The target is a DNA primase from Legionellales, possibly a single domain of it: MRNKMNRFKKKFNRDSLPNPGQYFREQGLKLTGGGEWKSALCPFHADTNPSLRLRLDSGGFRCMSCGVHGGDVLAFHMQLYKIDFITAAKQLGAWEDRP

The starting binder is a 126-residue nanobody (VHH): QVQLVESGGGLVQAGGSLRLSCAVSGRTDDTYAMGWFRQAPGKEREFVATIFVYVNKSLYADSVKGRFTISRDTAKNMVFLQMNSLKIEDTALYYCAVDLDPYGSSVASDSSYDYWGQGTQVTVSS

A model of the two together, with the target as the first chain:
Amino acid sequence: MRNKMNRFKKKFNRDSLPNPGQYFREQGLKLTGGGEWKSALCPFHADTNPSLRLRLDSGGFRCMSCGVHGGDVLAFHMQLYKIDFITAAKQLGAWEDRP
Amino acid sequence: QVQLVESGGGLVQAGGSLRLSCAVSGRTDDTYAMGWFRQAPGKEREFVATIFVYVNKSLYADSVKGRFTISRDTAKNMVFLQMNSLKIEDTALYYCAVDLDPYGSSVASDSSYDYWGQGTQVTVSS
């Protein structure tokens, strides 16, 4: 009973998430610092000192001022634009919506 | 504390263009996002577009993508909606709205927005 149409069901593919460094720069963040944690002005509040900490290996983030945090660019995207998981995954190219 | 006044509505032929403006006054230093919604007769108010102030990025309803552009002028505290390739189904009362913080409801939900204008009418004729 299973056929080729069942192989095209929608699903999330974490491996298709964009590169964190490229993603953060595309959001307009100016990344500074040379260590594993980069710094940027936080886009979640009016920030005048670089209080956002970012990891370019995982996309993990935490703002030391307002407390926003998450483990990857998907969490960042969802929180930044106030959108649900599937919408964010589609916008990031990580939702396999195959014909 | 925040007041919104829309302008630029009117009558326009299908296929034409119109630019809506929203003058934002009062305390605006905590603004997270600014949006446009519309309500046609007999329908619920629907999301059109939002711009996120700190990243200067925009989201659009599928029905208007590629035809409408939201933008802002920070110096003048204004938000704009450029509407191109207008269709009869774009006829509606258009509202400007301000969302003060990143928490809470979906950006496409009108409950996410704290302040609203009174609306400007757009009528698209054939």

The site combines a target loop, Pro43 to Ala46, with a helix end and the loop after it, Leu80 to Ile83. From the binder, Tyr32 in CDR1 bridges target Phe44 and Leu80, CDR2 covers the first loop and target Tyr81, and CDR3 gathers around target Lys82, which forms a salt bridge with binder Asp99. Numbering is sequential along each chain, with no antibody scheme applied.

Nothing here is measured; all structures and outcomes are computed predictions. Each trial makes substitutions in the template, the best design so far.

## Trial 1: CDR1 and CDR2

Benchmarked against the template, Y32L/Y54M/L59F ranks far lower for predicted binding. Binder Tyr32 and Tyr54 both rest on target Phe44 and hydrogen-bond to the target backbone, at Leu80 and Ala46 respectively, while binder Leu59 is peripheral. Leucine and methionine lack both ring and hydroxyl, which may explain the loss, but the variant cannot be placed reliably on the target.

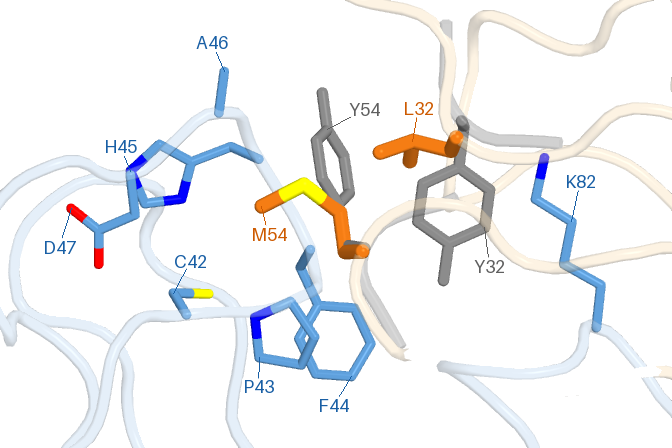
Y54M and Y32L beside target Phe44, Ala46 and Lys82, with old side chains gray, new ones orange and target residues blue. Throughout, dashed lines are the polar contacts of just the one model drawn; the description keeps to bonds found in a majority of the models.

## Trial 2: Positions 52, 102 and 103

Grafting F52L/P102F/Y103L onto the template greatly loosens its predicted grip. Binder Leu52 touches target Leu80 as well as Tyr81, Phe102 adds target Val68, and Leu103 keeps the backbone bond to target Lys82. Binder Val107 also gains contacts, but Tyr54 loses its hydrogen bond and Val55 and Lys57 lose packing. The new contacts seem to come at the cost of seating CDR2.

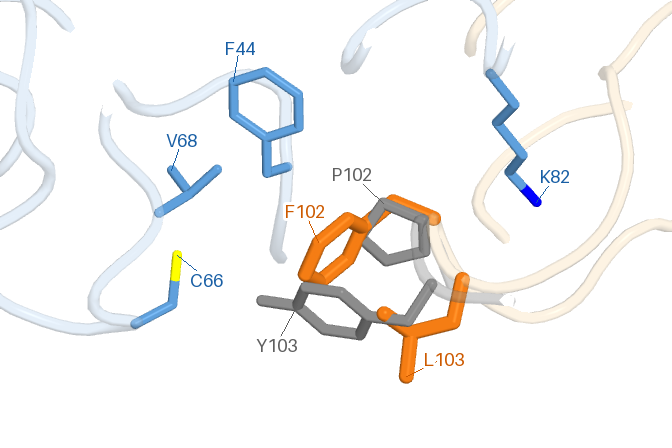
P102F and Y103L with target Phe44, Cys66, Val68 and Lys82.

## Trial 3: Positions 32 and 102

For binding, Y32I/P102T is predicted to be strongly detrimental. Binder Tyr32 and Pro102 both lie against target Phe44. Their β-branched replacements may fit its ring poorly, although the modelled complex is too uncertain to show this.

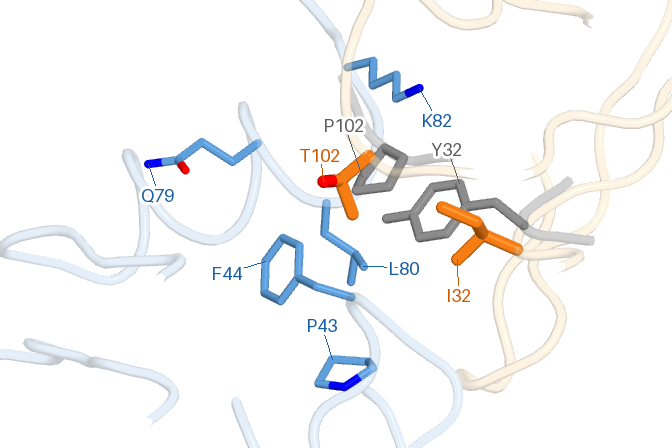
Y32I and P102T near target Phe44, Leu80 and Lys82.

## Trial 4: The interface rim

In the modelled complex, L59N/S105E sharply reduces affinity. Binder Leu59 grazes target Tyr81, Ile83 and Gln91, and asparagine grazes only Tyr81. Binder position 105 brushes target Lys82 as either serine or glutamate. Such faint contacts do not explain so large a loss.

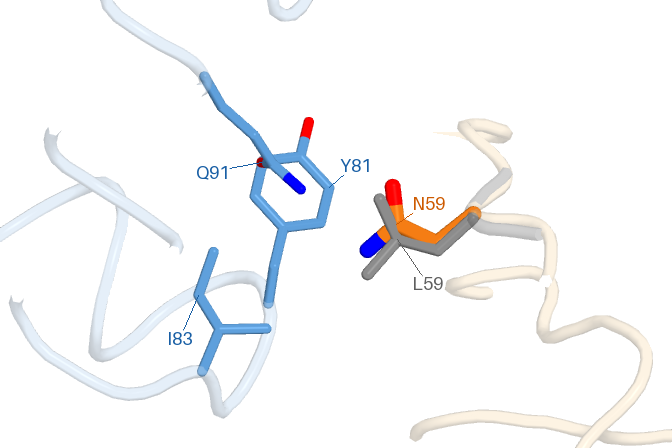
L59N beside target Tyr81, Ile83 and Gln91.

## Trial 5: Positions 32 and 52

With Y32P/F52W, predicted affinity sinks far below the template's, and no dependable binding arrangement emerges. Proline removes the ring and hydroxyl that binder Tyr32 offers to target Phe44 and Leu80. Tryptophan may also crowd target Tyr81, the packing partner of binder Phe52.

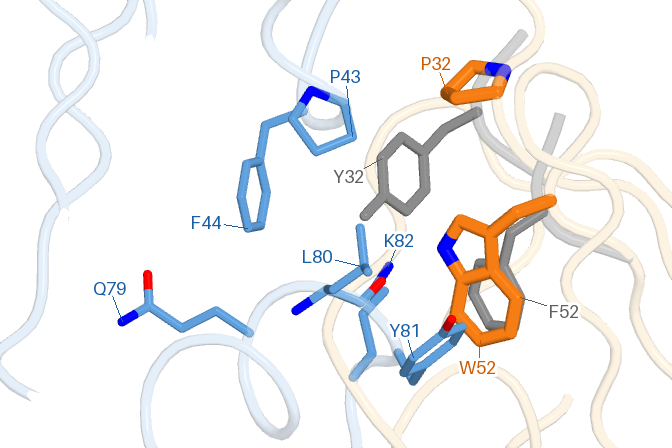
Y32P and F52W laid onto the template's pose, near target Phe44, Leu80 and Tyr81.

## Trial 6: CDR2 and CDR3

Compared with the template, F52W/Y103I/V107I ranks much lower for predicted binding. Binder Tyr103 and Val107 bond to target Lys82 through their backbones, which isoleucine could do in principle. Tryptophan's bulk beside target Tyr81 is again a suspect, but the new contacts are unresolved.

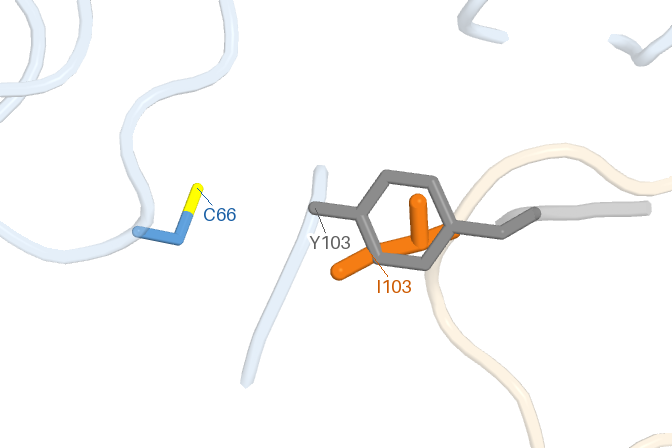
Y103I laid onto the template's pose, beside target Cys66.

## Trial 7: Positions 52 and 104

Introducing F52Y/G104L greatly weakens the modelled grip and leaves the binder's placement uncertain. Tyrosine adds a hydroxyl near target Tyr81. Binder Gly104 only skims target Lys82, but glycine permits backbone angles that leucine disfavors, so the shape of CDR3 may suffer.

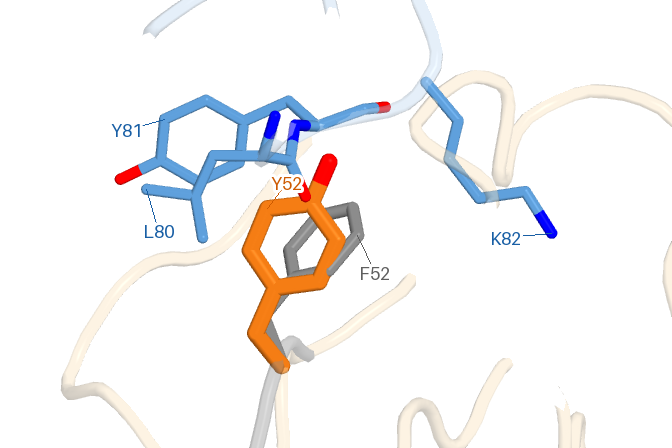
F52Y laid onto the template's pose, near target Leu80, Tyr81 and Lys82.

## Trial 8: Within CDR1

D29P/Y32F is highly detrimental to predicted binding, giving no trustworthy complex. Phenylalanine keeps the ring of binder Tyr32 but lacks the hydroxyl for bonding to the backbone of target Leu80. That suggests the bond matters, though proline in place of binder Asp29, which hardly reaches target Ala46, could also distort CDR1.

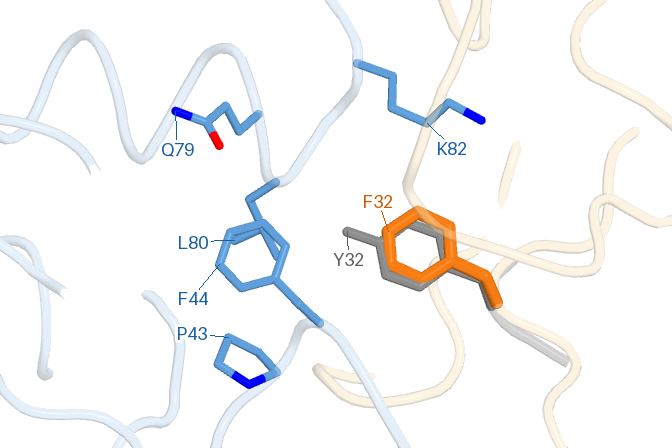
Y32F among target Phe44, Gln79, Leu80 and Lys82.

## Trial 9: Positions 54 and 107

Y54R/V107A is predicted to enhance affinity. Binder Arg54 keeps the packing on target Pro43, His45 and Ala46, gives up Phe44, and hydrogen-bonds to the backbone of His45 instead of Ala46. Arginine plausibly suits this loop because its long stem can pack while its tip donates hydrogen bonds.

Binder Ala107 retains the backbone-to-backbone bond with target Lys82, while binder Ser112 loses its bond to that lysine. Neither substitution can be credited alone, and both enter the template.

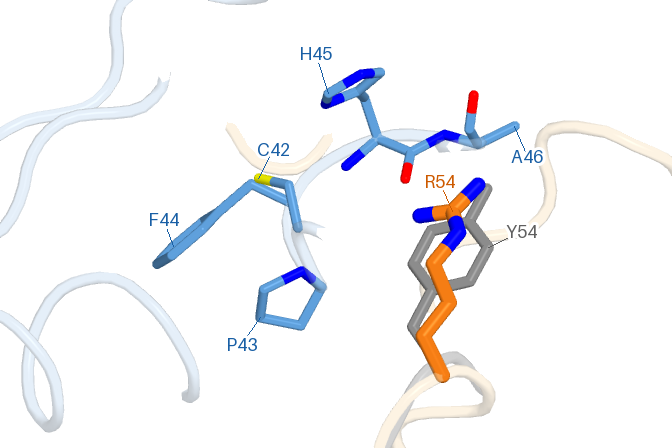
Y54R against the target loop from Cys42 to Ala46.

## Trial 10: Two charges

The computed affinity of F52R/S105E falls far below the new template's, with no reliable pose. Arginine puts a charge where binder Phe52 meets target Tyr81, probably a poor exchange for aromatic packing. Binder Glu105, near target Lys82, also appears in trial 4 and may share the blame.

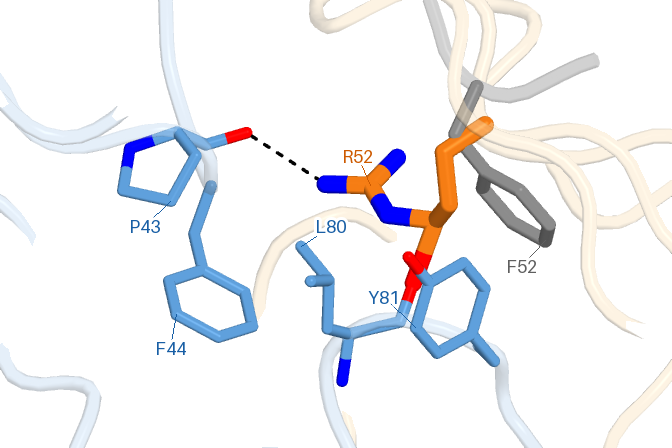
F52R with target Pro43, Phe44, Leu80 and Tyr81.

## Trial 11: Positions 52 and 107

Set against the template, F52Y/A107V ranks far lower for predicted binding. Binder Tyr52 still packs against target Tyr81 and adds a hydrogen bond to its backbone. Binder Val107 keeps its bond to target Lys82, and Ser112 regains one. The contacts do not account for the loss, a reminder that extra hydrogen bonds need not help.

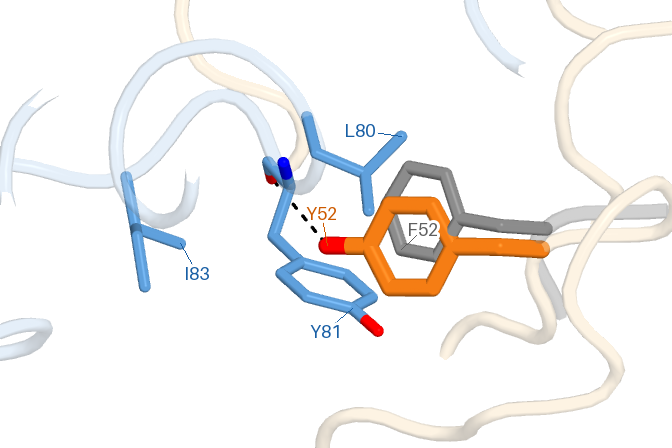
F52Y beside target Leu80, Tyr81 and Ile83.

## Trial 12: Along CDR3

Grafting S105P/A108F/S112A onto the template improves its predicted grip. Binder Ala108 has no lasting target contact, whereas Phe108 lies against target Ile83 and Thr87. Binder positions 105 and 112 stay at the fringe of target Lys82, and binder Tyr103 loses its backbone bond to it. The added hydrophobic packing is a likely contributor, though proline may also stiffen the loop. All three substitutions are carried forward.

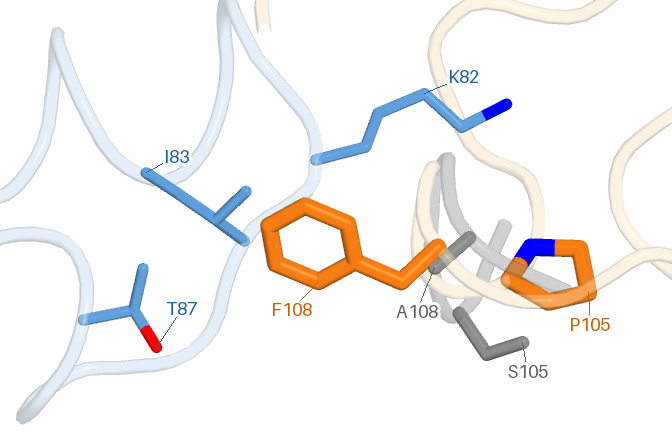
A108F and S105P with target Lys82, Ile83 and Thr87.

## Trial 13: All three CDRs

For predicted binding, Y32F/R54T/D101I is severely detrimental. In this template, binder Tyr32 packs against target Phe44 and Lys82 and bonds to Leu80; phenylalanine merely packs against Leu80. Binder Thr54 touches and bonds to target Pro43 but no longer reaches His45 or Ala46. Binder Ile101 keeps its backbone bond to target Lys82 and Tyr103 regains one, so the thinner coverage of the first target loop is a plausible cause.

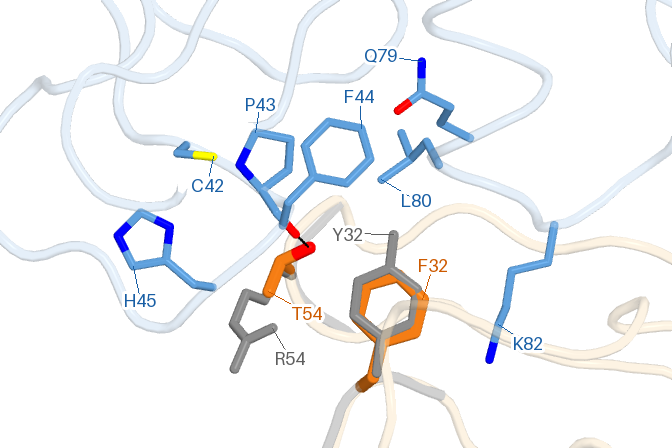
Y32F and R54T near target Pro43, Phe44, His45 and Leu80.

## Trial 14: Positions 32 and 57

Y32L/K57R reduces affinity in the modelled complex. Binder Leu32 still touches target Lys82 but loses Phe44 and the Leu80 bond. Binder Arg57 bonds to target Gln27 in place of the Glu26 backbone and packs against target His77 and Tyr81. Neighboring CDR2 residues gain contacts with target Gln27 and Pro43, apparently too little to compensate.

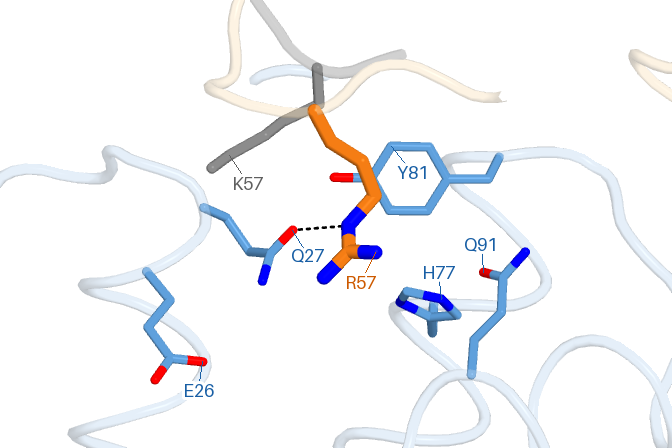
K57R among target Glu26, Gln27, His77 and Tyr81.

## Trial 15: Positions 106, 107 and 111

With S106P/A107V/S111G, affinity is expected to drop below the template's. Binder Val107 keeps its bond to target Lys82 and adds packing, and binder Pro105 gains a backbone bond there. Position 106 remains marginal and 111 makes no stable contact. Nothing in these contacts explains the decline; proline and glycine may alter the loop's preferred shape.

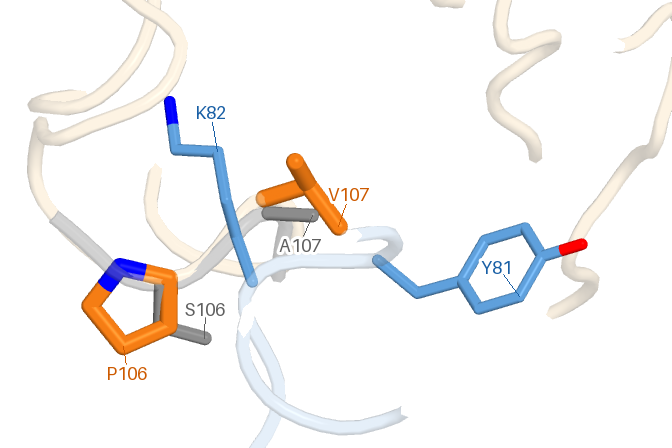
A107V and S106P beside target Tyr81 and Lys82.

## Trial 16: Positions 108 and 110

Benchmarked against the template, F108Y/D110S ranks about equally for predicted binding. Binder Tyr108 covers target Ile83 and Thr87 just as phenylalanine does, and position 110 has no persistent contact either way. This patch appears to accept either ring. The template stays unchanged.

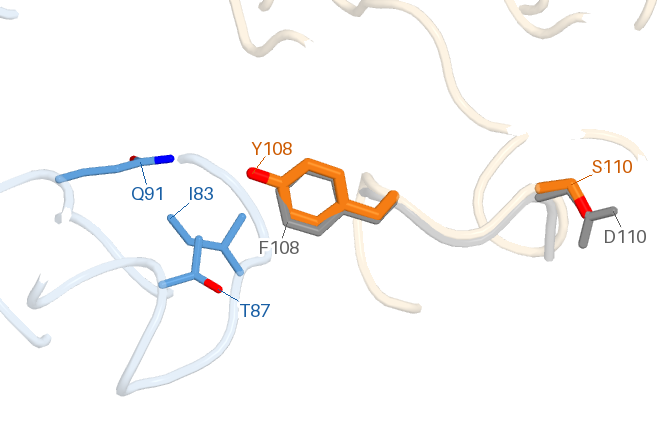
F108Y and D110S with target Ile83, Thr87 and Gln91.

## Trial 17: Within CDR2

Adding F52E/R54S/L59Y greatly loosens the predicted grip, and the new contacts cannot be assigned. Glutamate replaces the ring facing target Tyr81 with a charge, and serine is probably too short to span target Pro43 to Ala46. The role of peripheral binder position 59 is unclear.

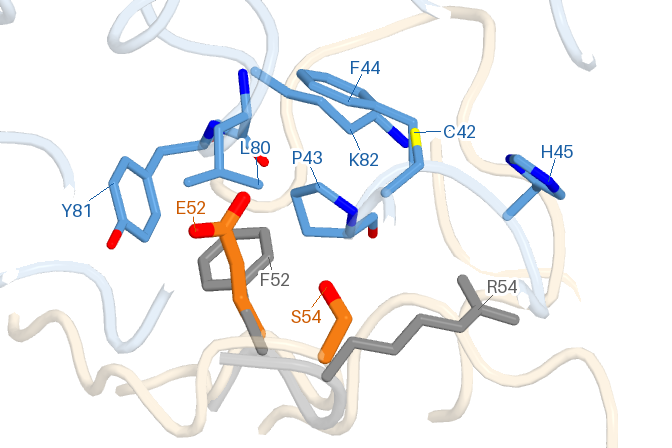
R54S and F52E laid onto the template's pose, near target Pro43, His45 and Tyr81.

## Trial 18: Positions 52 and 103

F52G/Y103D is very detrimental to computed binding and yields no credible placement. Glycine leaves no side chain to meet target Tyr81. Aspartate may also be unwelcome beside the largely nonpolar target Phe44, Cys66 and Val68, which binder Tyr103 lightly touches.

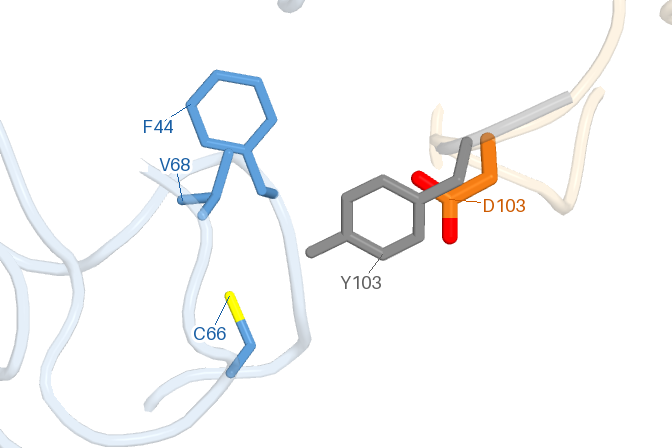
Y103D beside target Phe44, Cys66 and Val68.

## Trial 19: Two serines

Y32S/R54S is predicted to reduce affinity steeply. Binder Tyr32 and Arg54 together cover target Pro43 to Ala46. Serine can form hydrogen bonds but probably lacks the reach and surface for either role, though the complex is too poorly defined to confirm this.

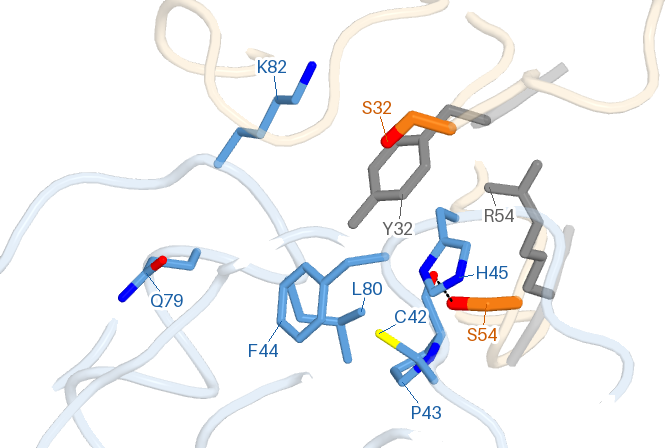
R54S and Y32S near target Pro43, Phe44, His45 and Leu80.

## What the target wants

The best design carries Y54R/S105P/V107A/A108F/S112A and ranks above the start for predicted binding, with a confidently modelled interface: QVQLVESGGGLVQAGGSLRLSCAVSGRTDDTYAMGWFRQAPGKEREFVATIFVRVNKSLYADSVKGRFTISRDTAKNMVFLQMNSLKIEDTALYYCAVDLDPYGPSAFSDSAYDYWGQGTQVTVSS

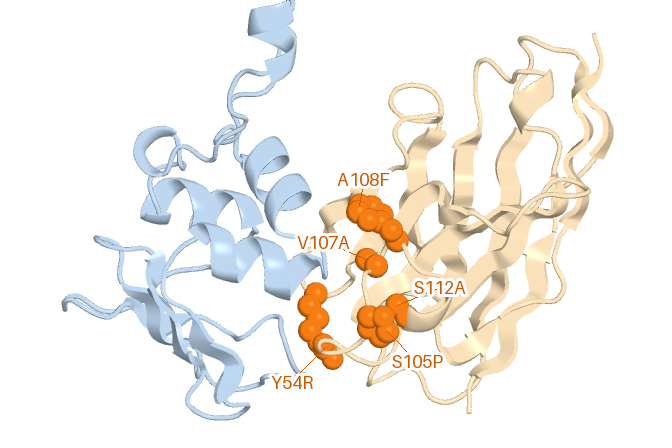
The final complex, with the target pale blue, the binder pale orange and side chains that differ from the start as orange spheres.

The predictions favor tyrosine at binder position 32, with its ring on target Phe44 and a hydrogen bond to the Leu80 backbone, and phenylalanine at 52, against target Tyr81. Every variant that replaces either fares worse, although always with other substitutions present.

Elsewhere in CDR2, they favor a long hydrogen-bonding side chain such as arginine at 54, spanning target Pro43, His45 and Ala46. Binder Val55, never varied, supplies nonpolar packing on target Pro43, Leu80 and Tyr81, while binder Lys57 reaches the backbone of target Glu26. In CDR3, the favored design holds target Lys82 through the acidic Asp99, also never varied, and the backbones of Asp101 and a small Ala107. An aromatic ring at binder position 108 extends the interface to target Ile83 and Thr87.

The predictions argue against short polar residues at binder position 54, glutamate at 105, and giving up Tyr32 or Phe52, even when the variant gains contacts elsewhere.